Engineer: A tryptophan on one strand of our target, a bacterial CYTH domain-containing protein, marks a nonpolar patch where our 67-residue minibinder rests a tryptophan of its own.

The target is: MSNHFDGKYEAEIKYRLADHSAFLSQLSTMHAEPFVVNNEETDWFFDTQQTHLADGNVSMSVRTMTPSGIKLWIVKGPAASECKAINIDDHEHVRNMLLTLGYRCTMTLTKTRSVWFLGDIHITLDHINGAGWFAEFAIMTHDETKLAEYRERLREKAAEFGLTDDMIEKQSYKQLVSSMQKNNCNAE

The starting binder is: SLDDVIARAKTGDADALEELFREAARAAWEGEGNEEKFEEAKPLIAKLARNSPEGQALIEAMASSDF

The two are predicted to dock like this:
């Protein structure tokens, strides 16, 4: 198992991209090692009409992935770092079970995700349907006291891609897409 | 090679799961076609993820995406 995901803490910075082709070209120039390329993910999120999960800082989703064919039932929270997932065979059946239990689909998030390694740095390129292109730089560590130092390393590395502080995106993809879909659902 | 990784996956080698992802990524990054072999690999990927603690750990790491 690769040690790129080994660590208790994560330093990370997300950037909104104006030119994803230039970003890809720079990755090739730097000989970044591909880990996942063009993994298409669709998440259906579920909650009760009373938003019981969101009120408890929990999200629950069913995810499909192409081309791998992996399907997951995912629960995140209530702690920010807490994520549990299980492989499932039939995502439609699981969705129907959740509907029977009184959950409803509250939003859908579709993204195409690619990941490279450059030394100990994870570099992620995401296309979020309805929100655009984003890059994330991250380092995992067991030492919480290094997070500030590592974030500065990440800013310096991102500068080699022409990414500056005004391009930093602090909202999660769920936050970005949720406001758009809530507006759509309310537009009756 | 992708053939070697698929053969190891068929024997239940859990480390092959990450290697299947990396081989698929390299092929896509370099512009190689291998669609038939990756269709063969899909049920192996699901089986490895379901049947090993190492596969579950990798899947959970990948599922822990920023939302």
């Amino acid at each position: 198992m690769s040690n790129h995901f080994d660590g208790k803490y994560e330093a990370e910075i997300k950037y909104r991209l104006a030119d994803h082709s230039a970003f890809l070209s720079q990755l090739s120039t730097m000989h970044a090692e591909p880990f996942v390329v063009n993994n298409e993910e669709t998440d259906w999120f579920f909650d009760t009409q009373q938003t019981h999960l969101a009120d408890g800082n929990v999200s629950m989703s069913v995810r499909t992935m192409t081309p791998s064919g992996i399907k997951l039932w995912i629960v995140k929270g209530p702690a920010a770092s807490e994520c549990k997932a299980i492989n499932i065979d039939d995502h439609e059946h699981v969705r129907n079970m959740l509907l029977t239990l009184g959950y409803r689909c509250t939003m859908t998030l579709t993204k195409t995700r690619s990941v490279w390694f450059l030394g100990d740095i994870h570099i992620t390129l995401d296309h979020i349907n309805g929100a655009g292109w984003f890059a994330e730089f991250a380092i995992m560590t067991h030492d919480e006291t290094k997070l500030a130092e590592y974030r500065e390393r990440l800013r310096e590395k991102a500068a080699e891609f022409g990414l500056t502080d005004d391009m930093i995106e602090k909202q999660s993809y769920k936050q970005l897409v949720s406001s758009m879909q809530k507006n759509n659902c309310n537009a009756e | 090679s992708l053939d070697d990784v698929i053969a190891r996956a068929k024997t239940g080698d859990a480390d092959a799961l990450e290697e299947l992802f990396r081989e698929a990524a390299r092929a896509a990054w370099e512009g190689e076609g291998n669609e038939e072999k990756f269709e063969e690999a899909k049920p192996l990927i699901a089986k490895l993820a379901r049947n090993s603690p190492e596969g579950q750990a990798l899947i959970e790491a990948m599922a822990s995406s920023d939302f």

Analyst: Those are target Trp116 and binder Trp29. Nothing here is measured in a lab: the structures are computed, and each effect is judged by how a prediction model rates the interface.

Engineer: The first binder mutant combines p.Phe21Ile, p.Arg50Ile and p.Ala61Ile. What do they replace?

Analyst: Phe21 in helix 2 touches target Ile70, Arg50 in helix 3 forms a salt bridge with target Asp89, and Ala61 in helix 4 meets target Phe5. The mutant ranks lower, so the start remains the working design. No reliable pose emerges, and the blame cannot be divided.

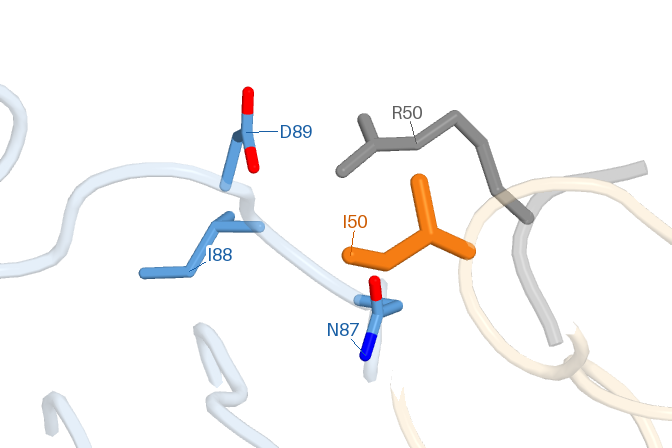
The p.Arg50Ile change near target Asn87, Ile88 and Asp89, with the old side chain gray, the new one orange and target residues blue. Throughout, dashed lines are the polar contacts of just the one model drawn; the text goes by what most predictions agree on, which may be fewer bonds.

Engineer: What about p.Arg50Gln at that salt bridge, with p.Ser64Lys where helix 4 touches target Cys83?

Analyst: Predicted binding is about the same, and neither is kept. Gln50 hydrogen-bonds to target Asn87 and Asp89, perhaps compensating for the bridge, while Lys64 still touches Cys83.

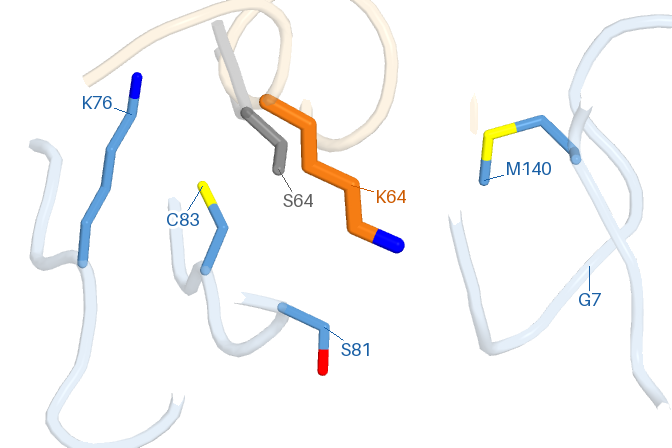
The p.Ser64Lys change near target Lys76, Ser81 and Cys83.

Engineer: And p.Lys42His with p.Pro43Ala, in helix 3?

Analyst: Lys42 lies against target Pro67 and Ser68, hydrogen-bonding to the Pro67 backbone; Pro43 has no steady contact. This ranks higher and becomes the working design. His42 keeps the packing without the bond, and binder Ala49 gains a backbone hydrogen bond to target Asn87. Removing proline may regularize the helix, though neither change is tested alone.

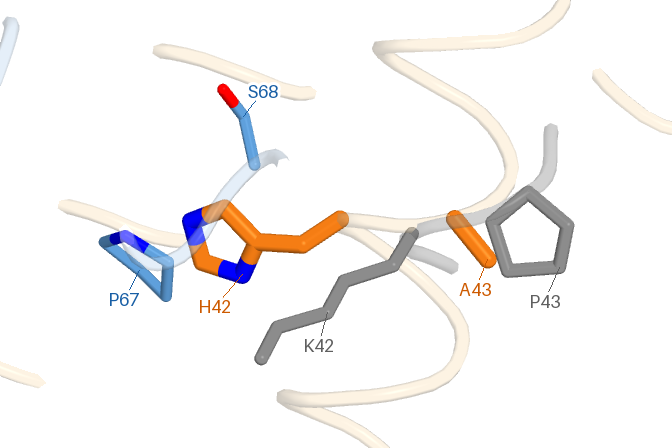
The p.Lys42His and p.Pro43Ala changes near target Pro67 and Ser68, with the old binder laid onto the new pose.

Engineer: Suppose p.Arg50Gln now comes with p.Ser64Gln.

Analyst: Arg50 contacts target Asn87 and Asp89, and Ser64 touches target Cys83. Predicted binding is weaker, so both are dropped. Gln64 adds a hydrogen bond to the target's Ser81 backbone, while Gln50 trades the salt bridge for a hydrogen bond. That trade was tolerated earlier, so it is an incomplete explanation.

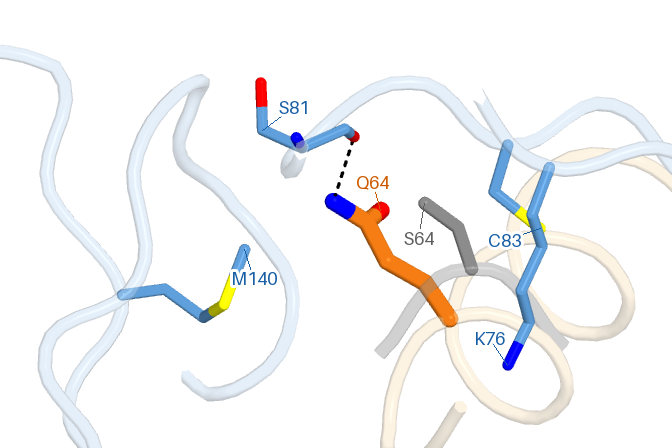
The p.Ser64Gln change near target Ser81 and Cys83.

Engineer: How do p.Leu58Phe and p.Glu60Gln fare in helix 4?

Analyst: Leu58 sits against target Met1 and Phe5; Glu60 touches target Lys84 and Ala85 and hydrogen-bonds to the latter's backbone. The pair ranks lower and is set aside. Phe58 meets target Phe35 instead, and Gln60 bonds to the target's Cys83 backbone, suggesting that the original partners suit this helix better.

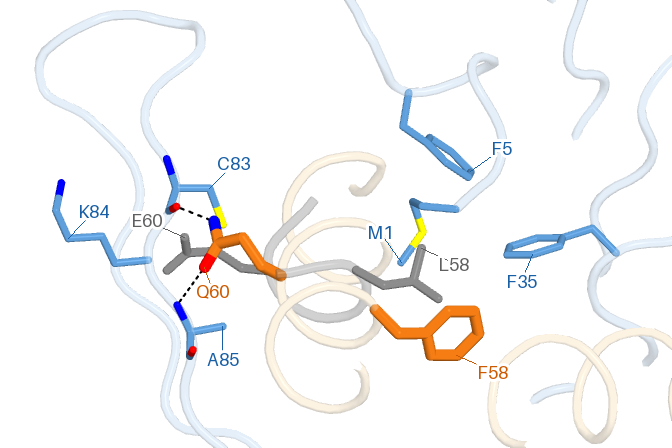
The p.Leu58Phe and p.Glu60Gln changes near target Phe5, Phe35, Cys83 and Ala85.

Engineer: What happens with p.Ala25Leu and p.Asp66Ala?

Analyst: Ala25 in helix 2 nestles against target Pro34, Phe35 and Val36, while Asp66 in the tail loop has no steady partner. Predicted binding is far weaker, and the working design stands. The model cannot place the mutant confidently; leucine may be too large where alanine fits closely.

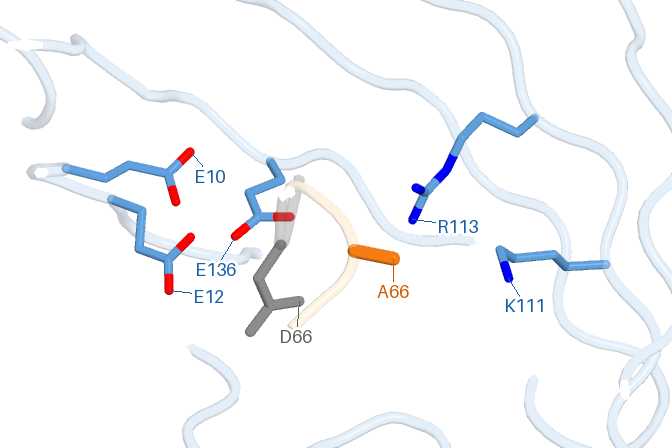
The p.Asp66Ala change near target Glu12, Arg113 and Glu136, laid onto the earlier design's pose.

Engineer: Take p.Ala28Glu in helix 2 and p.Ala49Ser in helix 3.

Analyst: Ala28 touches target Val37, and Ala49 has that backbone bond to target Asn87. The mutant ranks higher, and both changes carry forward. The new residues keep those contacts, while binder Glu60 gains target Cys83 and binder Ile59 loses target Ile70. The contacts don't clearly explain the gain.

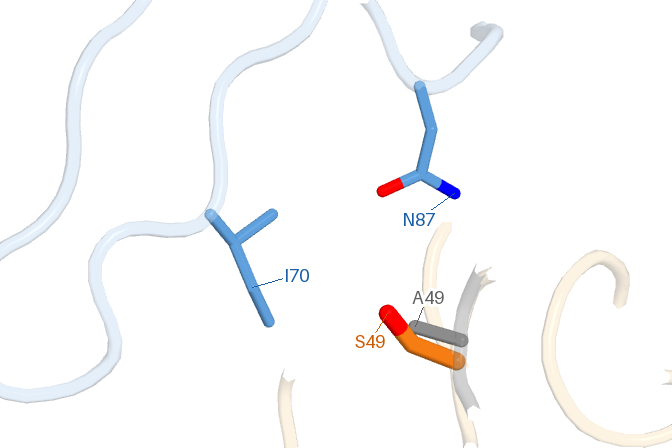
The p.Ala49Ser change near target Ile70 and Asn87.

Engineer: What do p.Glu18Asp and p.Glu60Lys do?

Analyst: Glu18 in helix 2 hydrogen-bonds to target Ser2 and touches target Phe35; Glu60 lies along target Cys83 to Ala85. This ranks far lower and is discarded. Asp18 only touches target Met1, and Lys60 has no steady contact. Aspartate may be too short to reach Ser2, and lysine's side chain cannot accept hydrogen bonds as glutamate's does.

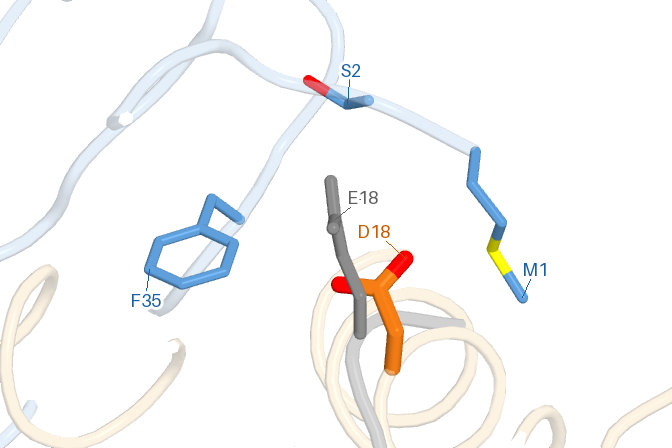
The p.Glu18Asp change near target Met1, Ser2 and Phe35.

Engineer: And p.Ala25Phe with p.Phe67Trp?

Analyst: Ala25 fits against target Pro34 to Val36, whereas the terminal Phe67 only grazes target Arg113 and Tyr173. Predicted binding is far weaker, so neither stays. There is no dependable pose, but crowding at binder position 25 is again plausible.

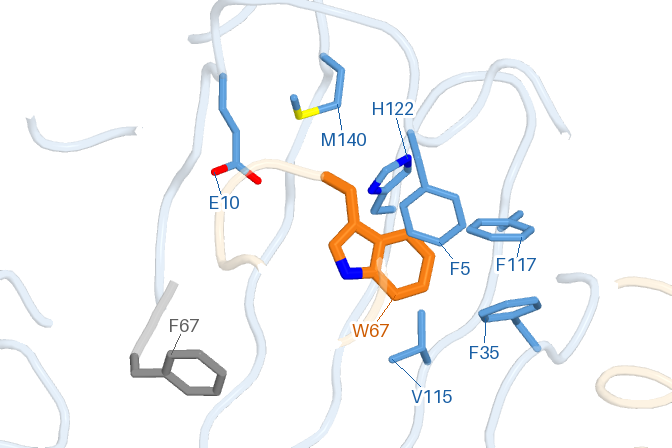
The p.Phe67Trp change near target Phe5, Phe117 and His122, laid onto the earlier design's pose.

Engineer: Consider p.Glu30Leu, p.Arg50Gln and p.Ser65Phe together.

Analyst: Glu30 in helix 2 has no steady contact, Arg50 pairs with target Asp89, and Ser65 in helix 4 brushes target Lys76 and Arg113. The mutant ranks lower and is not kept. Phe65 reaches target Phe5, Val115 and His122, but Gln50 loses Asp89 and binder Met62 loses Phe5. Those losses may outweigh the new packing.

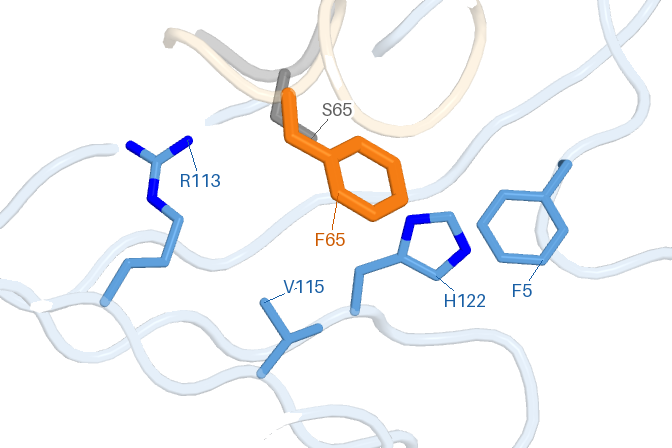
The p.Ser65Phe change near target Phe5, Arg113, Val115 and His122.

Engineer: What about p.Glu18Asn and p.Glu60Trp, at the glutamates bonded to target Ser2 and Ala85?

Analyst: Predicted binding is far weaker, and the glutamates stay. The mutant's placement is uncertain, so I can only infer that shortening one side chain and enlarging the other disrupts those bonds.

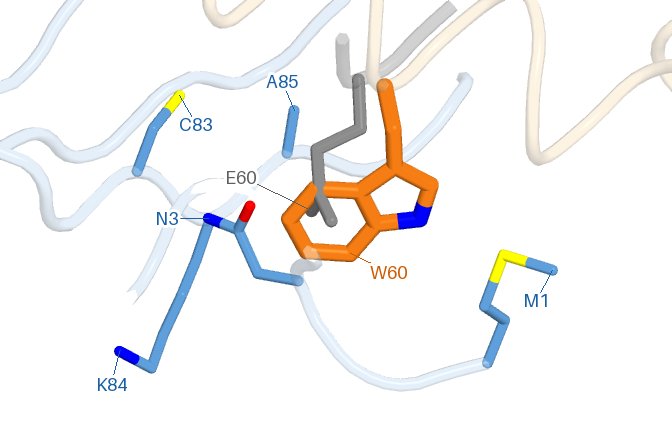
The p.Glu60Trp change near target Cys83, Lys84 and Ala85.

Engineer: How does p.Arg50Trp with p.Phe67His compare?

Analyst: Arg50 contacts target Asn87 and Asp89, and Phe67 makes only glancing contact. The pair ranks far lower and is dropped. His67 hydrogen-bonds to target Glu12 and the target's Ala80 backbone, but Trp50 cannot form the salt bridge, and binder Ser49 loses its bond to Asn87. A loosened helix 3 may cost more than the tail gains.

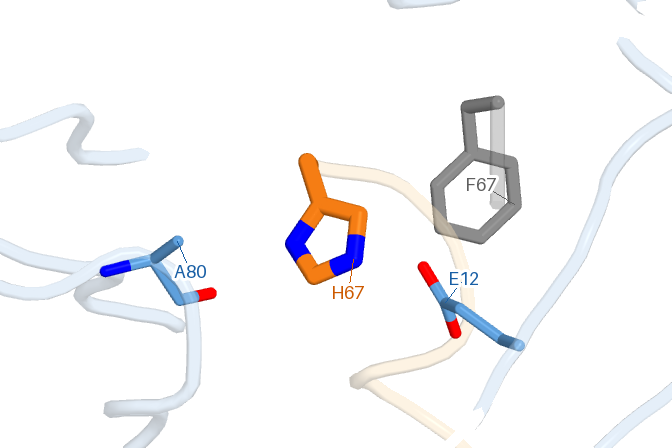
The p.Phe67His change near target Glu12 and Ala80, with the old binder laid onto the new pose.

Engineer: Next come p.Arg22Trp, p.Ala25Tyr and p.Gln56Trp.

Analyst: Arg22 in helix 2 forms a salt bridge with target Glu33 and, like Ala25, touches target Phe35. Gln56 in helix 4 skims target Asn87. With far weaker predicted binding, none is adopted. No trustworthy pose remains; bulk at binder position 25 and removal of the positive charge are both suspects.

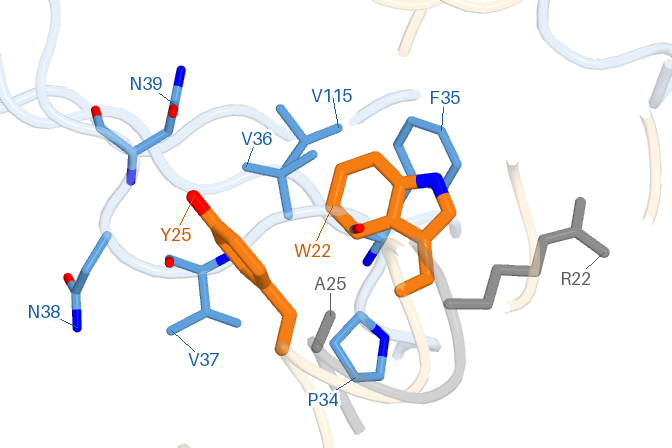
The p.Ala25Tyr and p.Arg22Trp changes near target Pro34, Phe35 and Val36, laid onto the earlier design's pose.

Engineer: And p.Arg26Phe, p.Gln56His and p.Ser64Val?

Analyst: Arg26 in helix 2 grazes target Pro34, Gln56 grazes target Asn87, and Ser64 rests on target Cys83. This ranks far lower, leaving the working design as it is. Without a convincing pose, contacts cannot explain the drop, although valine's branched side chain is generally unfavorable in helices.

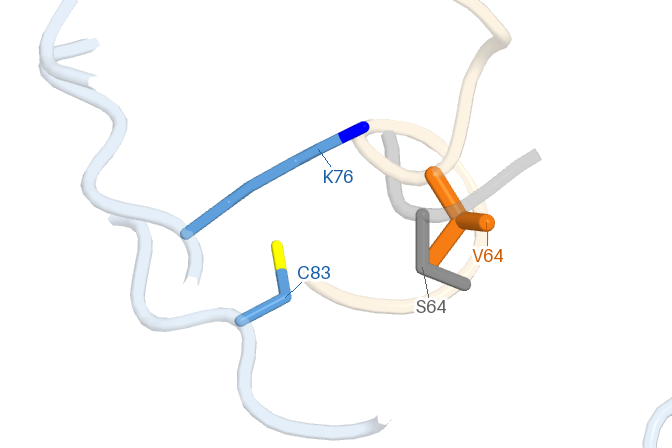
The p.Ser64Val change near target Lys76 and Cys83.

Engineer: What of p.Ala63Val and p.Ser65His, near the end of helix 4?

Analyst: Ala63 touches target Ile74 and makes a backbone hydrogen bond to target Lys76, which Ser65 only brushes. Predicted binding is stronger, and both join the working design. Val63 keeps those contacts and adds target Cys83, His65 meets target Met140, and binder Asp66 gains a salt bridge with target Arg113. Fuller packing against nonpolar side chains probably helps, but the credit cannot be split.

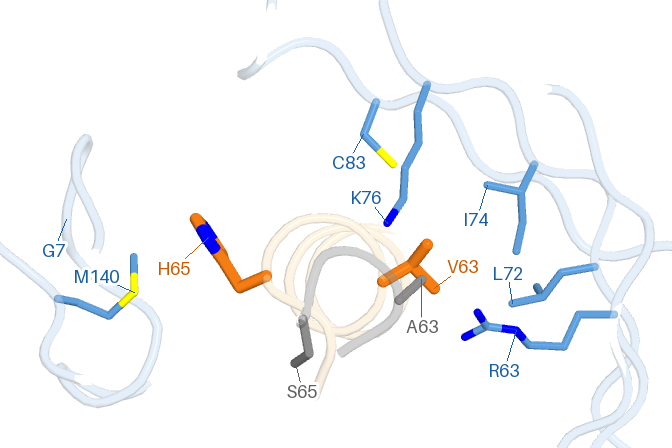
The p.Ala63Val and p.Ser65His changes near target Ile74, Lys76, Cys83 and Met140.

Engineer: Suppose the changes are p.Glu18Trp and p.Glu60Phe.

Analyst: The glutamates still hydrogen-bond to target Ser2 and Ala85. The mutant ranks far lower and is set aside. Trp18 lies against target Phe5 and Phe35, Phe60 hardly reaches the target, and binder Leu58 leaves target Met1 and Phe5. Aromatic packing seems a poor substitute for those polar contacts.

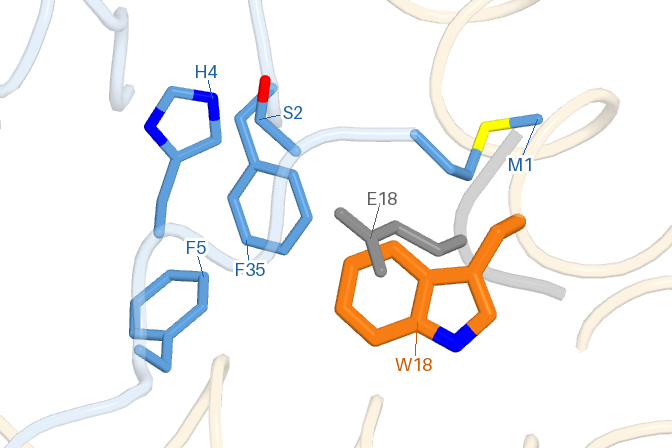
The p.Glu18Trp change near target Ser2, Phe5 and Phe35.

Engineer: How about p.Ala24Leu, p.Ala46Leu and p.Ser64Lys?

Analyst: Ala24 in helix 2 has no steady contact, Ala46 in helix 3 scarcely reaches target Ser68 and Ile70, and Ser64 touches target Cys83. This ranks higher, so all three are kept. Leu46 settles against target Gly69 and Ile70, Lys64 adds target Ser81, and Leu24 still lacks a target partner. Binder Phe67 gains target Phe117, while binder Asp66 loses its Arg113 bridge. Leu46 plausibly fills a gap, but no mutant isolates it.

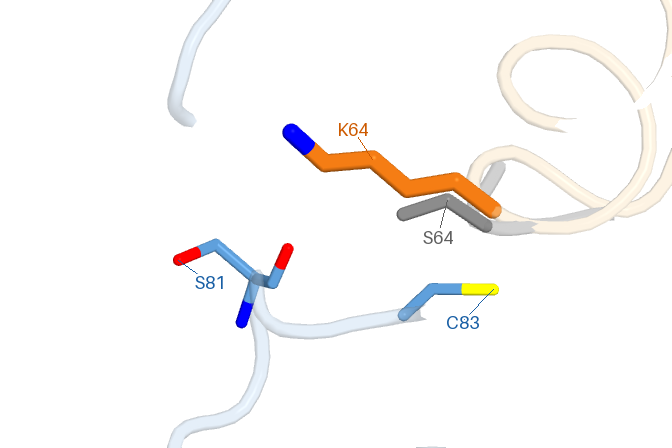
The p.Ser64Lys change near target Ser81 and Cys83.

Engineer: And p.Glu30Leu in helix 2 with p.Phe38Leu in helix 3?

Analyst: Neither original residue steadily contacts the target. Predicted binding is essentially unchanged, and the working design stays. Neither leucine makes steady contact either, which probably explains the indifference.

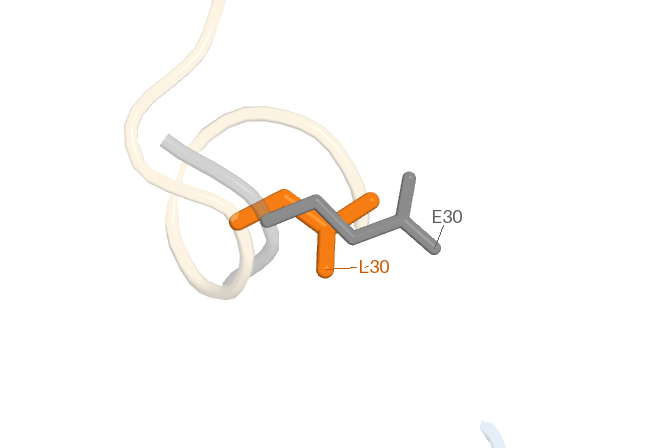
The p.Glu30Leu change, with no target residue close enough to be drawn.

Engineer: Which design is best overall?

Analyst: The one carrying p.Ala24Leu, p.Ala28Glu, p.Lys42His, p.Pro43Ala, p.Ala46Leu, p.Ala49Ser, p.Ala63Val, p.Ser64Lys and p.Ser65His. It ranks far higher than the start, with a confidently predicted interface.

Its sequence is: SLDDVIARAKTGDADALEELFRELARAEWEGEGNEEKFEEAHALILKLSRNSPEGQALIEAMVKHDF

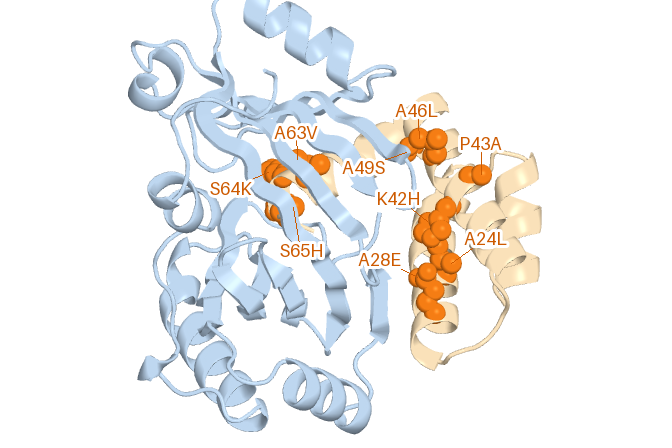
The whole final complex, with the target pale blue, the binder pale orange and side chains that differ from the start as orange spheres.

Engineer: So what does this target want from a binder?

Analyst: The predictions favor nonpolar packing framed by specific polar contacts. On binder helix 2, that means a small Ala25 against target Pro34 to Val36, Glu18 bonded to target Ser2, and Arg22 paired with target Glu33. Trp29 occupies the patch around target Trp116, though no mutant tests it.

On helix 3, they favor His42 with Ala43, a nonpolar Leu46 on target Ile70, the Ser49 backbone bonded to target Asn87, and a positive Arg50 facing target Asp89. On helix 4, they favor Leu58 by target Met1 and Phe5, Glu60 bonded to target Ala85, Val63 and Lys64 around target Cys83, and His65 on target Met140.

Because the changes come in groups, single-position lessons remain inferences. Still, the predictions disfavor bulk at binder position 25, replacing the glutamates at 18 and 60, and trading polar contacts for large aromatic side chains.